The target is a MarR family transcriptional regulator from Burkholderiaceae.

Target sequence: MSLYHENFVWPLDMPGLKKLVLCYVAREARLQSSEAELTIREIAFRCGVSDSAVRTYLKELEQDGHITRLVGPGKTVVYRVNLGEAACSA

Starting minibinder sequence: SLSEERMLTMRIYSEINRFFNALKREAKRSGDKELLERVHAARRKFNETVSEEVAEGKHFKSEKALDELKKEIEERIKNGKSPEEVAELVKKLM

Backbone model:
Amino acid sequence: MSLYHENFVWPLDMPGLKKLVLCYVAREARLQSSEAELTIREIAFRCGVSDSAVRTYLKELEQDGHITRLVGPGKTVVYRVNLGEAACSA
Amino acid sequence: SLSEERMLTMRIYSEINRFFNALKREAKRSGDKELLERVHAARRKFNETVSEEVAEGKHFKSEKALDELKKEIEERIKNGKSPEEVAELVKKLM
């Protein structure tokens, strides 16, 4: 989990619920890989928003280049966060 | 807390993304779908490249980069330049 990625999110100008979703994804991203393996349902539960709103926000965040959607092991969905830095420059 | 260089980089990053919000609104209002896609591509490349440079320990060095970025990014989008030219611009300034 990485507060490093989250720190880049707070100053961004975007709607509050979309920012909350990005904050959660960034917080869950691993420091070394910048990747978070998350489901829509998990994000919706944690952020207190509907599944459909999460899908919309993630699509918009990807379009704007704040995240990149990848396919992880076993066809799981992985999000790479394009905001942070590694503490050790890895 | 973050160093002075990190704070400058975070501020420029957020201000340029606000600038991209404005460019997106203008492109949507014009109805020019090709222009809108160029705005999206440039934004993605900017955000990806800044993230990569910061991961390598690089930061913006001067507030003057903000005005230069706005001018040069808008020019490249309007002239149909590839997003790679945005990446080159970022690397030059960081």

Every structure here is predicted, and each verdict on binding is computed from the modelled interface rather than measured.

The first step changes the binder's methionine 10 to glycine, arginine 43 to histidine and asparagine 47 to glutamate, and is computed to be strongly unfavorable. In the starting design, Met10 rests against target Phe8, Arg43 forms a salt bridge with target Asp64, and Asn47 hydrogen-bonds to that aspartate's backbone. The variant cannot be placed reliably, perhaps because it gives up both nonpolar bulk and charge complementarity. The start remains the parent sequence.

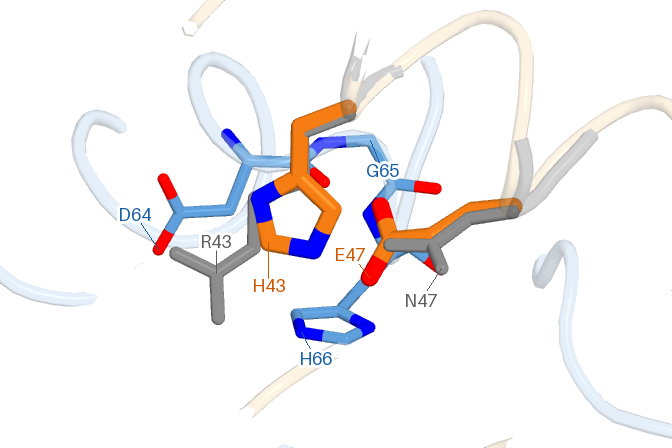
Asparagine 47 to glutamate and arginine 43 to histidine, overlaid on the parent pose near target Asp64 and Gly65, with old side chains gray, new ones orange and target residues blue. These views use one predicted model apiece and draw its polar contacts as dashes; the discussion ignores those that don't recur across predictions.

Changing arginine 6 to tyrosine, serine 14 to aspartate and arginine 18 to alanine is heavily disfavored by the calculation. The arginines pair with target Glu85 and Asp13, respectively. Removing both while adding an acid probably suits this acidic surface poorly, and no dependable complex emerges.

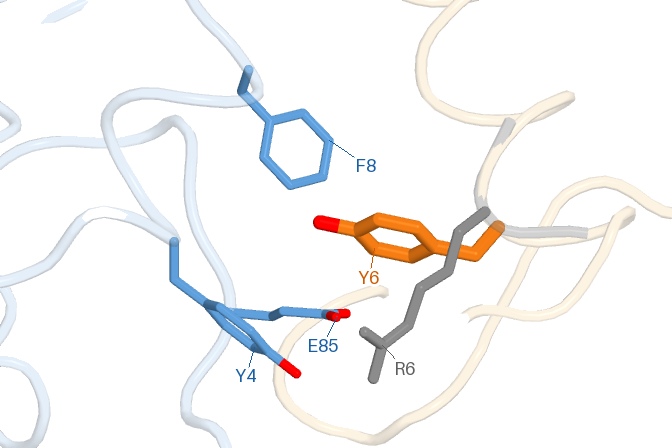
Arginine 6 to tyrosine, overlaid on the parent pose beside target Tyr4, Phe8 and Glu85.

Changing serine 14 to tyrosine is strongly favored by the calculation. On the binder's first helix, Ser14 touches only target Pro11. Tyrosine lies against both Pro11 and Leu12 and hydrogen-bonds to the backbone of target Phe8, although binder Tyr13 loses its contact with Leu12. A ring tipped with a hydroxyl appears to supply both surface and reach. This variant becomes the parent sequence.

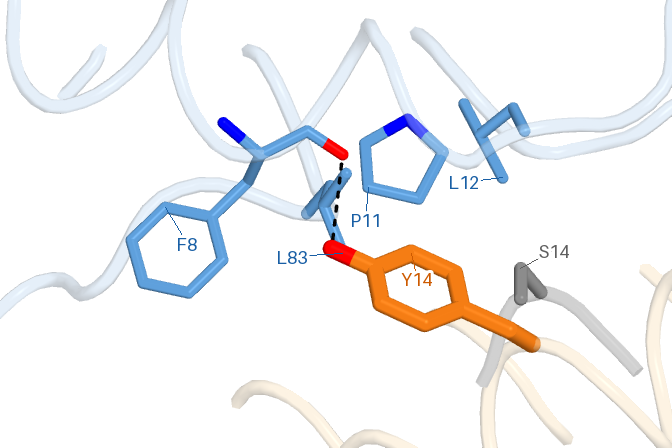
Serine 14 to tyrosine, with target Phe8, Pro11 and Leu12.

Arginine 6 to leucine, tyrosine 14 to serine and valine 54 to alanine are together computed to be very unfavorable. Leu6 gives up the salt bridge to target Glu85, and Ser14 keeps only the contact with target Pro11. New interactions, including a backbone hydrogen bond between Ala54 and target Ala87, apparently fail to compensate.

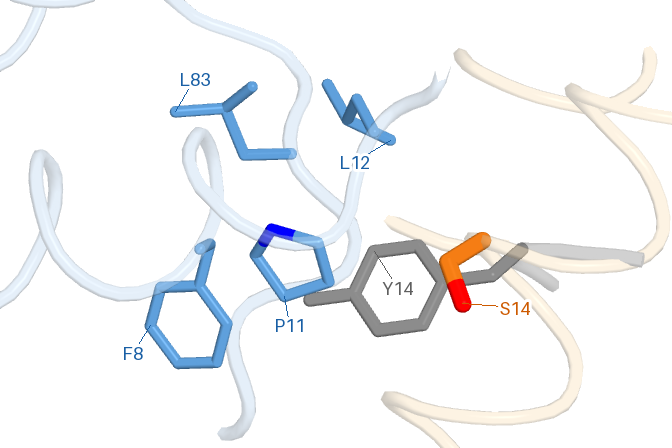
Tyrosine 14 to serine, with target Phe8, Pro11 and Leu12.

The next step combines asparagine 21 to aspartate, lysine 24 to arginine and serine 51 to glutamate, which the calculation strongly disfavors. In the parent sequence, Asn21 hydrogen-bonds to the backbone of target Asp13, Lys24 pairs with target Asp64, and Ser51 meets target Asn82. The added acids may be repelled, but the variant's placement is too uncertain to tell.

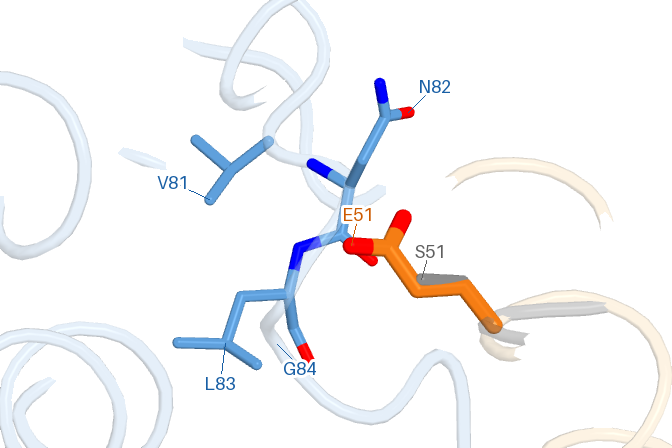
Serine 51 to glutamate, overlaid on the parent pose near target Asn82 and Gly84.

Substituting arginine 43 to histidine, asparagine 47 to histidine and serine 51 to tyrosine is computed to be highly unfavorable. These second-helix positions face target Asp64 and Asn82, and the variant finds no convincing binding mode. Histidine, shorter and mostly neutral, probably cannot replace arginine's salt bridge, while tyrosine may crowd the space serine occupies.

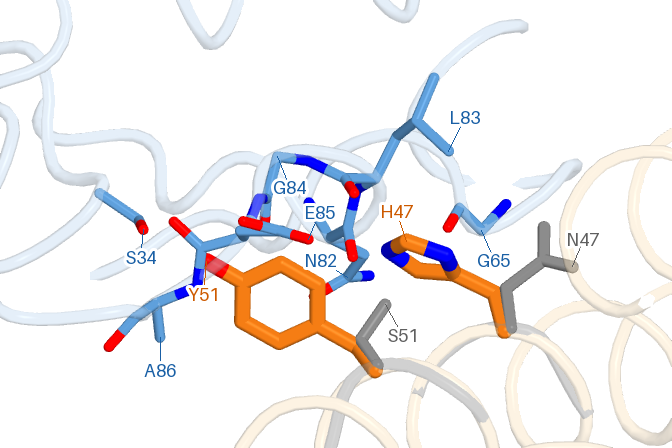
Serine 51 to tyrosine and asparagine 47 to histidine, overlaid on the parent pose near target Gly65 and Asn82.

Alanine 42 to valine, valine 54 to serine and glutamate 72 to lysine are jointly computed to be favorable. Ser54 keeps valine's contact with target Glu85 and adds a hydrogen bond to the backbone of target Gly84. Binder Val50 also settles against Gly84, while Arg18 stops packing against target Asp13. The new bond may help, but positions 42 and 72, despite having no consistent target contact, could act through the binder's fold. All three substitutions enter the parent sequence.

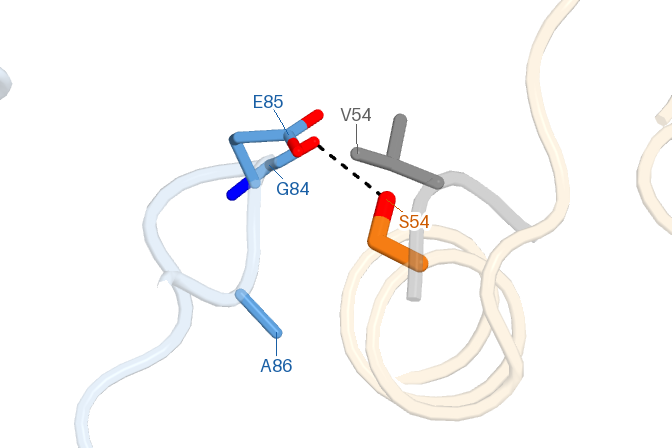
Valine 54 to serine, with target Gly84, Glu85 and Ala86.

A step making tyrosine 13 to methionine, asparagine 17 to phenylalanine and histidine 40 to arginine is strongly disfavored. Tyr13 hydrogen-bonds to the backbone of target Asn82 and lies against Leu83 and Gly84, while Asn17 grazes target His66 and His40 meets target Gln63. Losing the tyrosine is a plausible cause, though the variant has no trustworthy pose to examine.

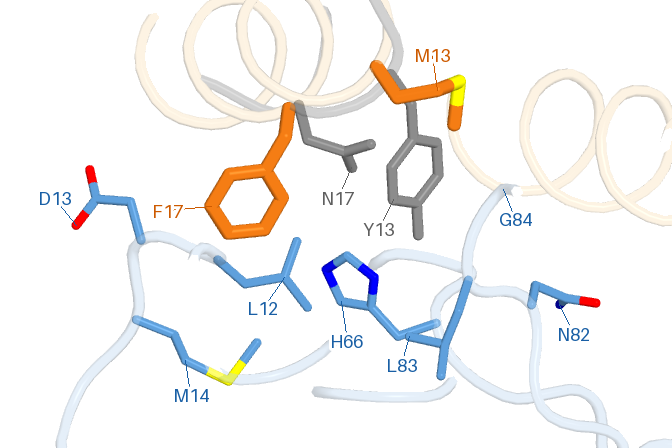
Tyrosine 13 to methionine and asparagine 17 to phenylalanine, overlaid on the parent pose near target His66, Asn82 and Leu83.

Combining tyrosine 14 to serine, histidine 40 to arginine and serine 54 to valine is computed to be very unfavorable. The binder shifts, so that Ser14 bonds to the backbone of target Cys47 and Val54 meets target Trp10. Arg40 has no lasting partner, and binder Arg6 loses target Glu85. The replaced side chains may collectively hold the binder in register.

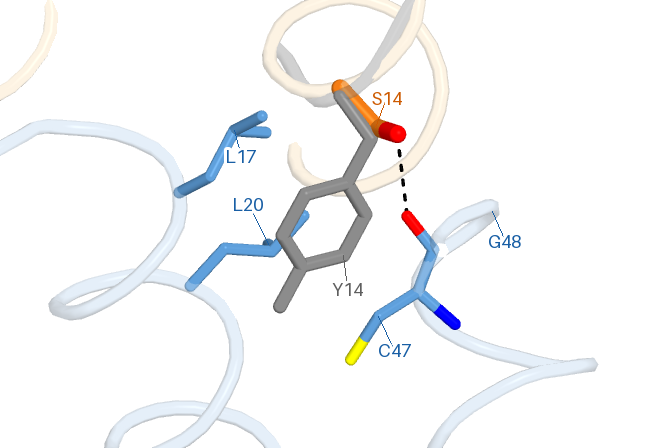
Tyrosine 14 to serine, with the parent binder overlaid on the variant's pose near target Leu17, Leu20 and Cys47.

With arginine 6 to lysine, tyrosine 14 to phenylalanine and arginine 44 to glutamate, the design is heavily disfavored by the calculation. No reliable complex is predicted. Lysine may not reproduce arginine's contacts with target Tyr4 and Glu85, phenylalanine lacks the hydroxyl that reaches target Phe8, and Glu44 reverses a charge beside target Gln63 and Gly65. Any of these could contribute.

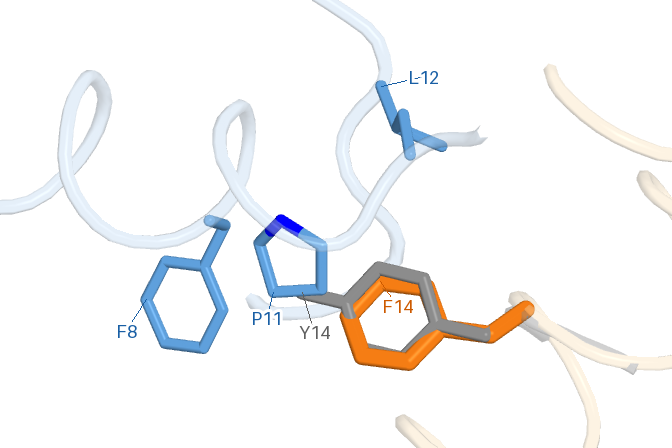
Tyrosine 14 to phenylalanine, overlaid on the parent pose beside target Phe8, Pro11 and Leu12.

The single substitution valine 50 to serine is computed to be strongly unfavorable. Val50 covers target Gly84, and with serine the docking becomes uncertain. Glycine leaves its backbone open to close packing, which a small polar side chain probably provides less well than valine.

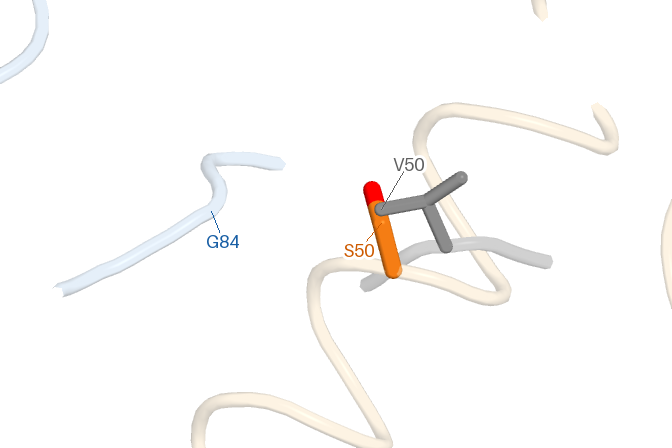
Valine 50 to serine, with target Gly84.

Arginine 43 to proline is sharply disfavored by the calculation. The salt bridge and packing with target Asp64 dwindle to a glancing contact. Proline also lacks a backbone amide hydrogen, so it may distort the second helix.

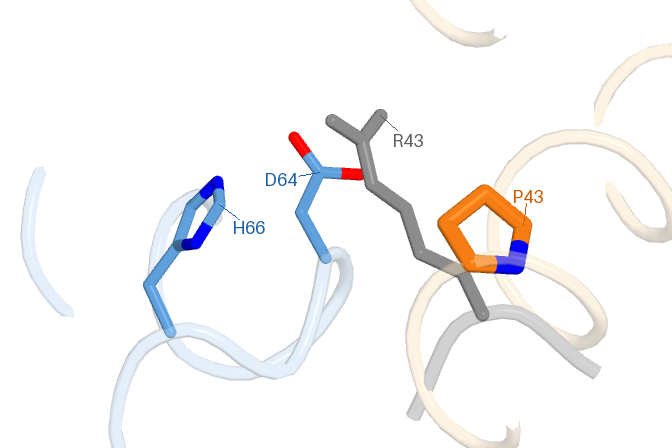
Arginine 43 to proline, with target Asp64 and His66.

Changing glutamate 52 to aspartate is computed to be highly unfavorable, and the binder can no longer be positioned with confidence. Glu52 only brushes target Arg80, so the contacts do not explain a loss this large. Aspartate's lower helix propensity is one possibility.

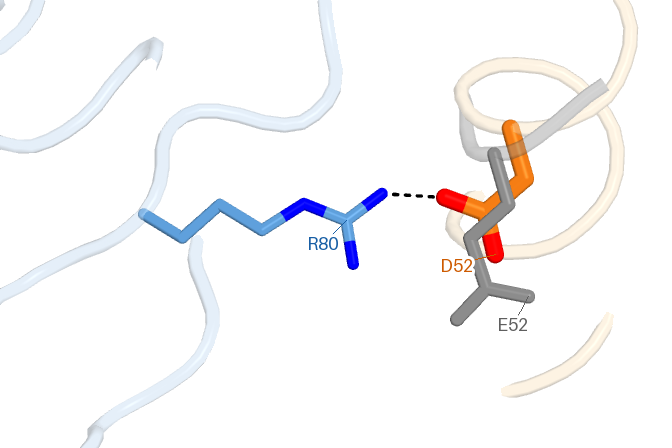
Glutamate 52 to aspartate, with target Arg80.

For asparagine 47 to leucine, the computed outcome is strongly unfavorable. Leucine preserves the contact with target Gly65 but cannot hydrogen-bond to the backbone of target Asp64. Because the side chains are similar in size, the polar amide seems to be what matters. A new contact between binder Asn17 and target Leu12 does not make up the difference.

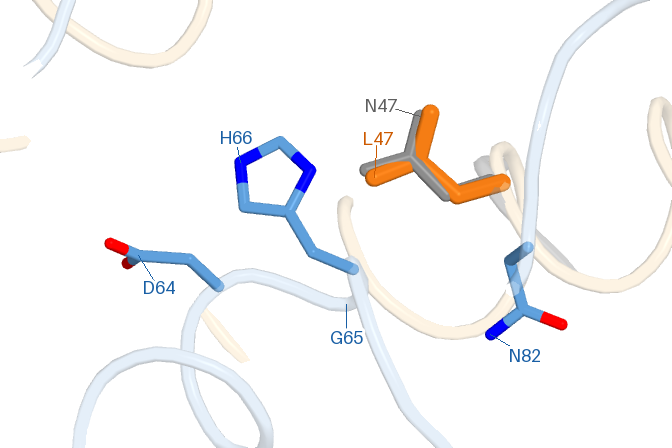
Asparagine 47 to leucine, with target Asp64 and Gly65.

Methionine 7 to glutamine, methionine 10 to glutamine and glutamate 68 to isoleucine are together favored by the calculation. Gln10 retains methionine's contact with target Phe8 but not those with Gly84 and Glu85. Positions 7 and 68 have no persistent target partner before or after, so the contacts leave the gain unexplained. The three substitutions join the parent sequence.

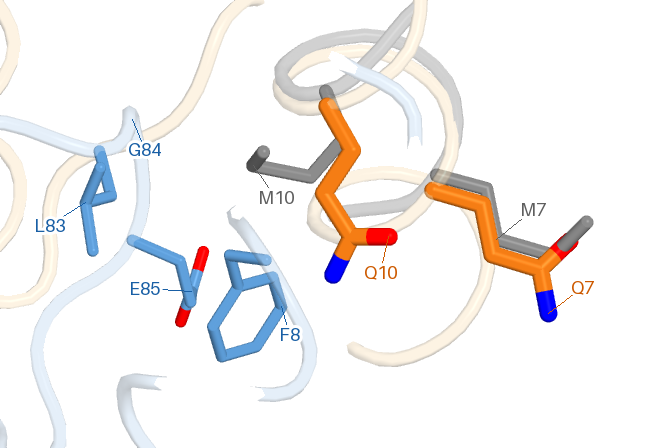
Methionine 10 to glutamine and methionine 7 to glutamine, with target Phe8, Gly84 and Glu85.

Glutamine 10 to tyrosine is computed to be very unfavorable. Both residues touch target Phe8, but elsewhere binder Tyr13 and Val50 lose target Gly84, and Arg43 loses its hydrogen bond to the backbone of target Asp64. Although binder Arg44 gains a bond to the backbone of target Gln63, the bulky ring may nudge the interface out of alignment.

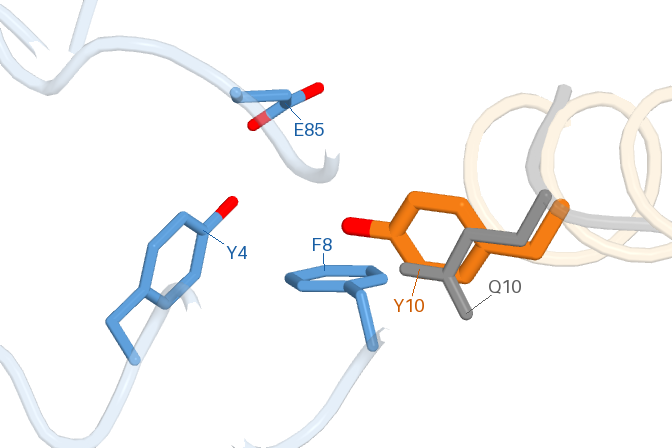
Glutamine 10 to tyrosine, with target Tyr4, Phe8 and Glu85.

Changing tyrosine 13 to phenylalanine, tyrosine 14 to serine and serine 54 to isoleucine is strongly disfavored. Phe13 and Ile54 touch more of the target, and Ser14 bonds to the backbone of target Pro11. However, the tyrosines' hydrogen bonds to target Asn82 and Phe8 disappear, as do binder Arg6's salt bridge and Val50's packing. Broader contact seems a poor exchange for these specific interactions.

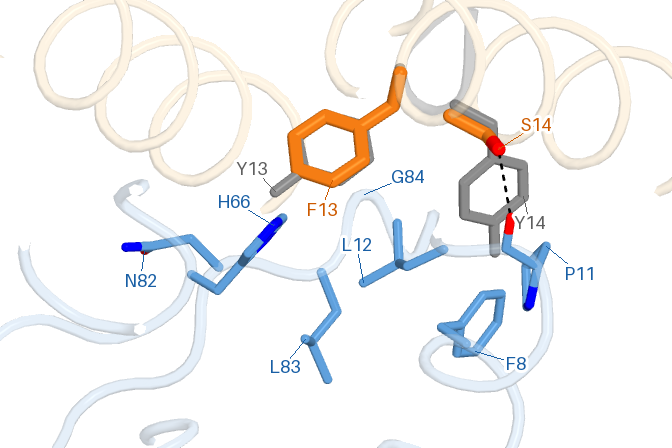
Tyrosine 13 to phenylalanine and tyrosine 14 to serine, with target Phe8, Pro11, Asn82 and Leu83.

The best design overall carries Gln7, Gln10, Tyr14, Val42, Ser54, Ile68 and Lys72. The calculation strongly favors it over the start, and its interface is predicted with confidence.

Final sequence: SLSEERQLTQRIYYEINRFFNALKREAKRSGDKELLERVHAVRRKFNETVSEESAEGKHFKSEKALDILKKKIEERIKNGKSPEEVAELVKKLM

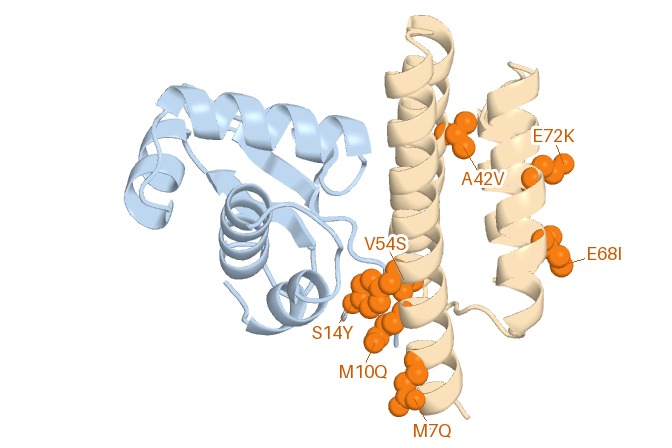
The whole final complex, with the target pale blue, the binder pale orange and side chains that differ from the start as orange spheres.

Against this target, the predictions favor two binder helices that hydrogen-bond to exposed backbone and offer positive charge to acidic side chains. On the first helix, the clearest preference is tyrosine at 14, covering target Pro11 and Leu12 while reaching the backbone of Phe8. Tyr13 plays a similar role at target Asn82, and Arg6 pairs with target Glu85, though neither is tested alone. Position 10, against target Phe8, accommodates flexible glutamine or methionine.

On the second helix, the predictions favor arginine at 43 for the charge of target Asp64, asparagine at 47 for its backbone, and nonpolar valine at 50 against target Gly84. Serine at 54 is supported only as part of a group. The substitutions to avoid are tyrosine at 10, proline at 43, leucine at 47, serine at 50 and aspartate at 52, along with combinations that remove the interface tyrosines' hydroxyls or add acids to the binding face.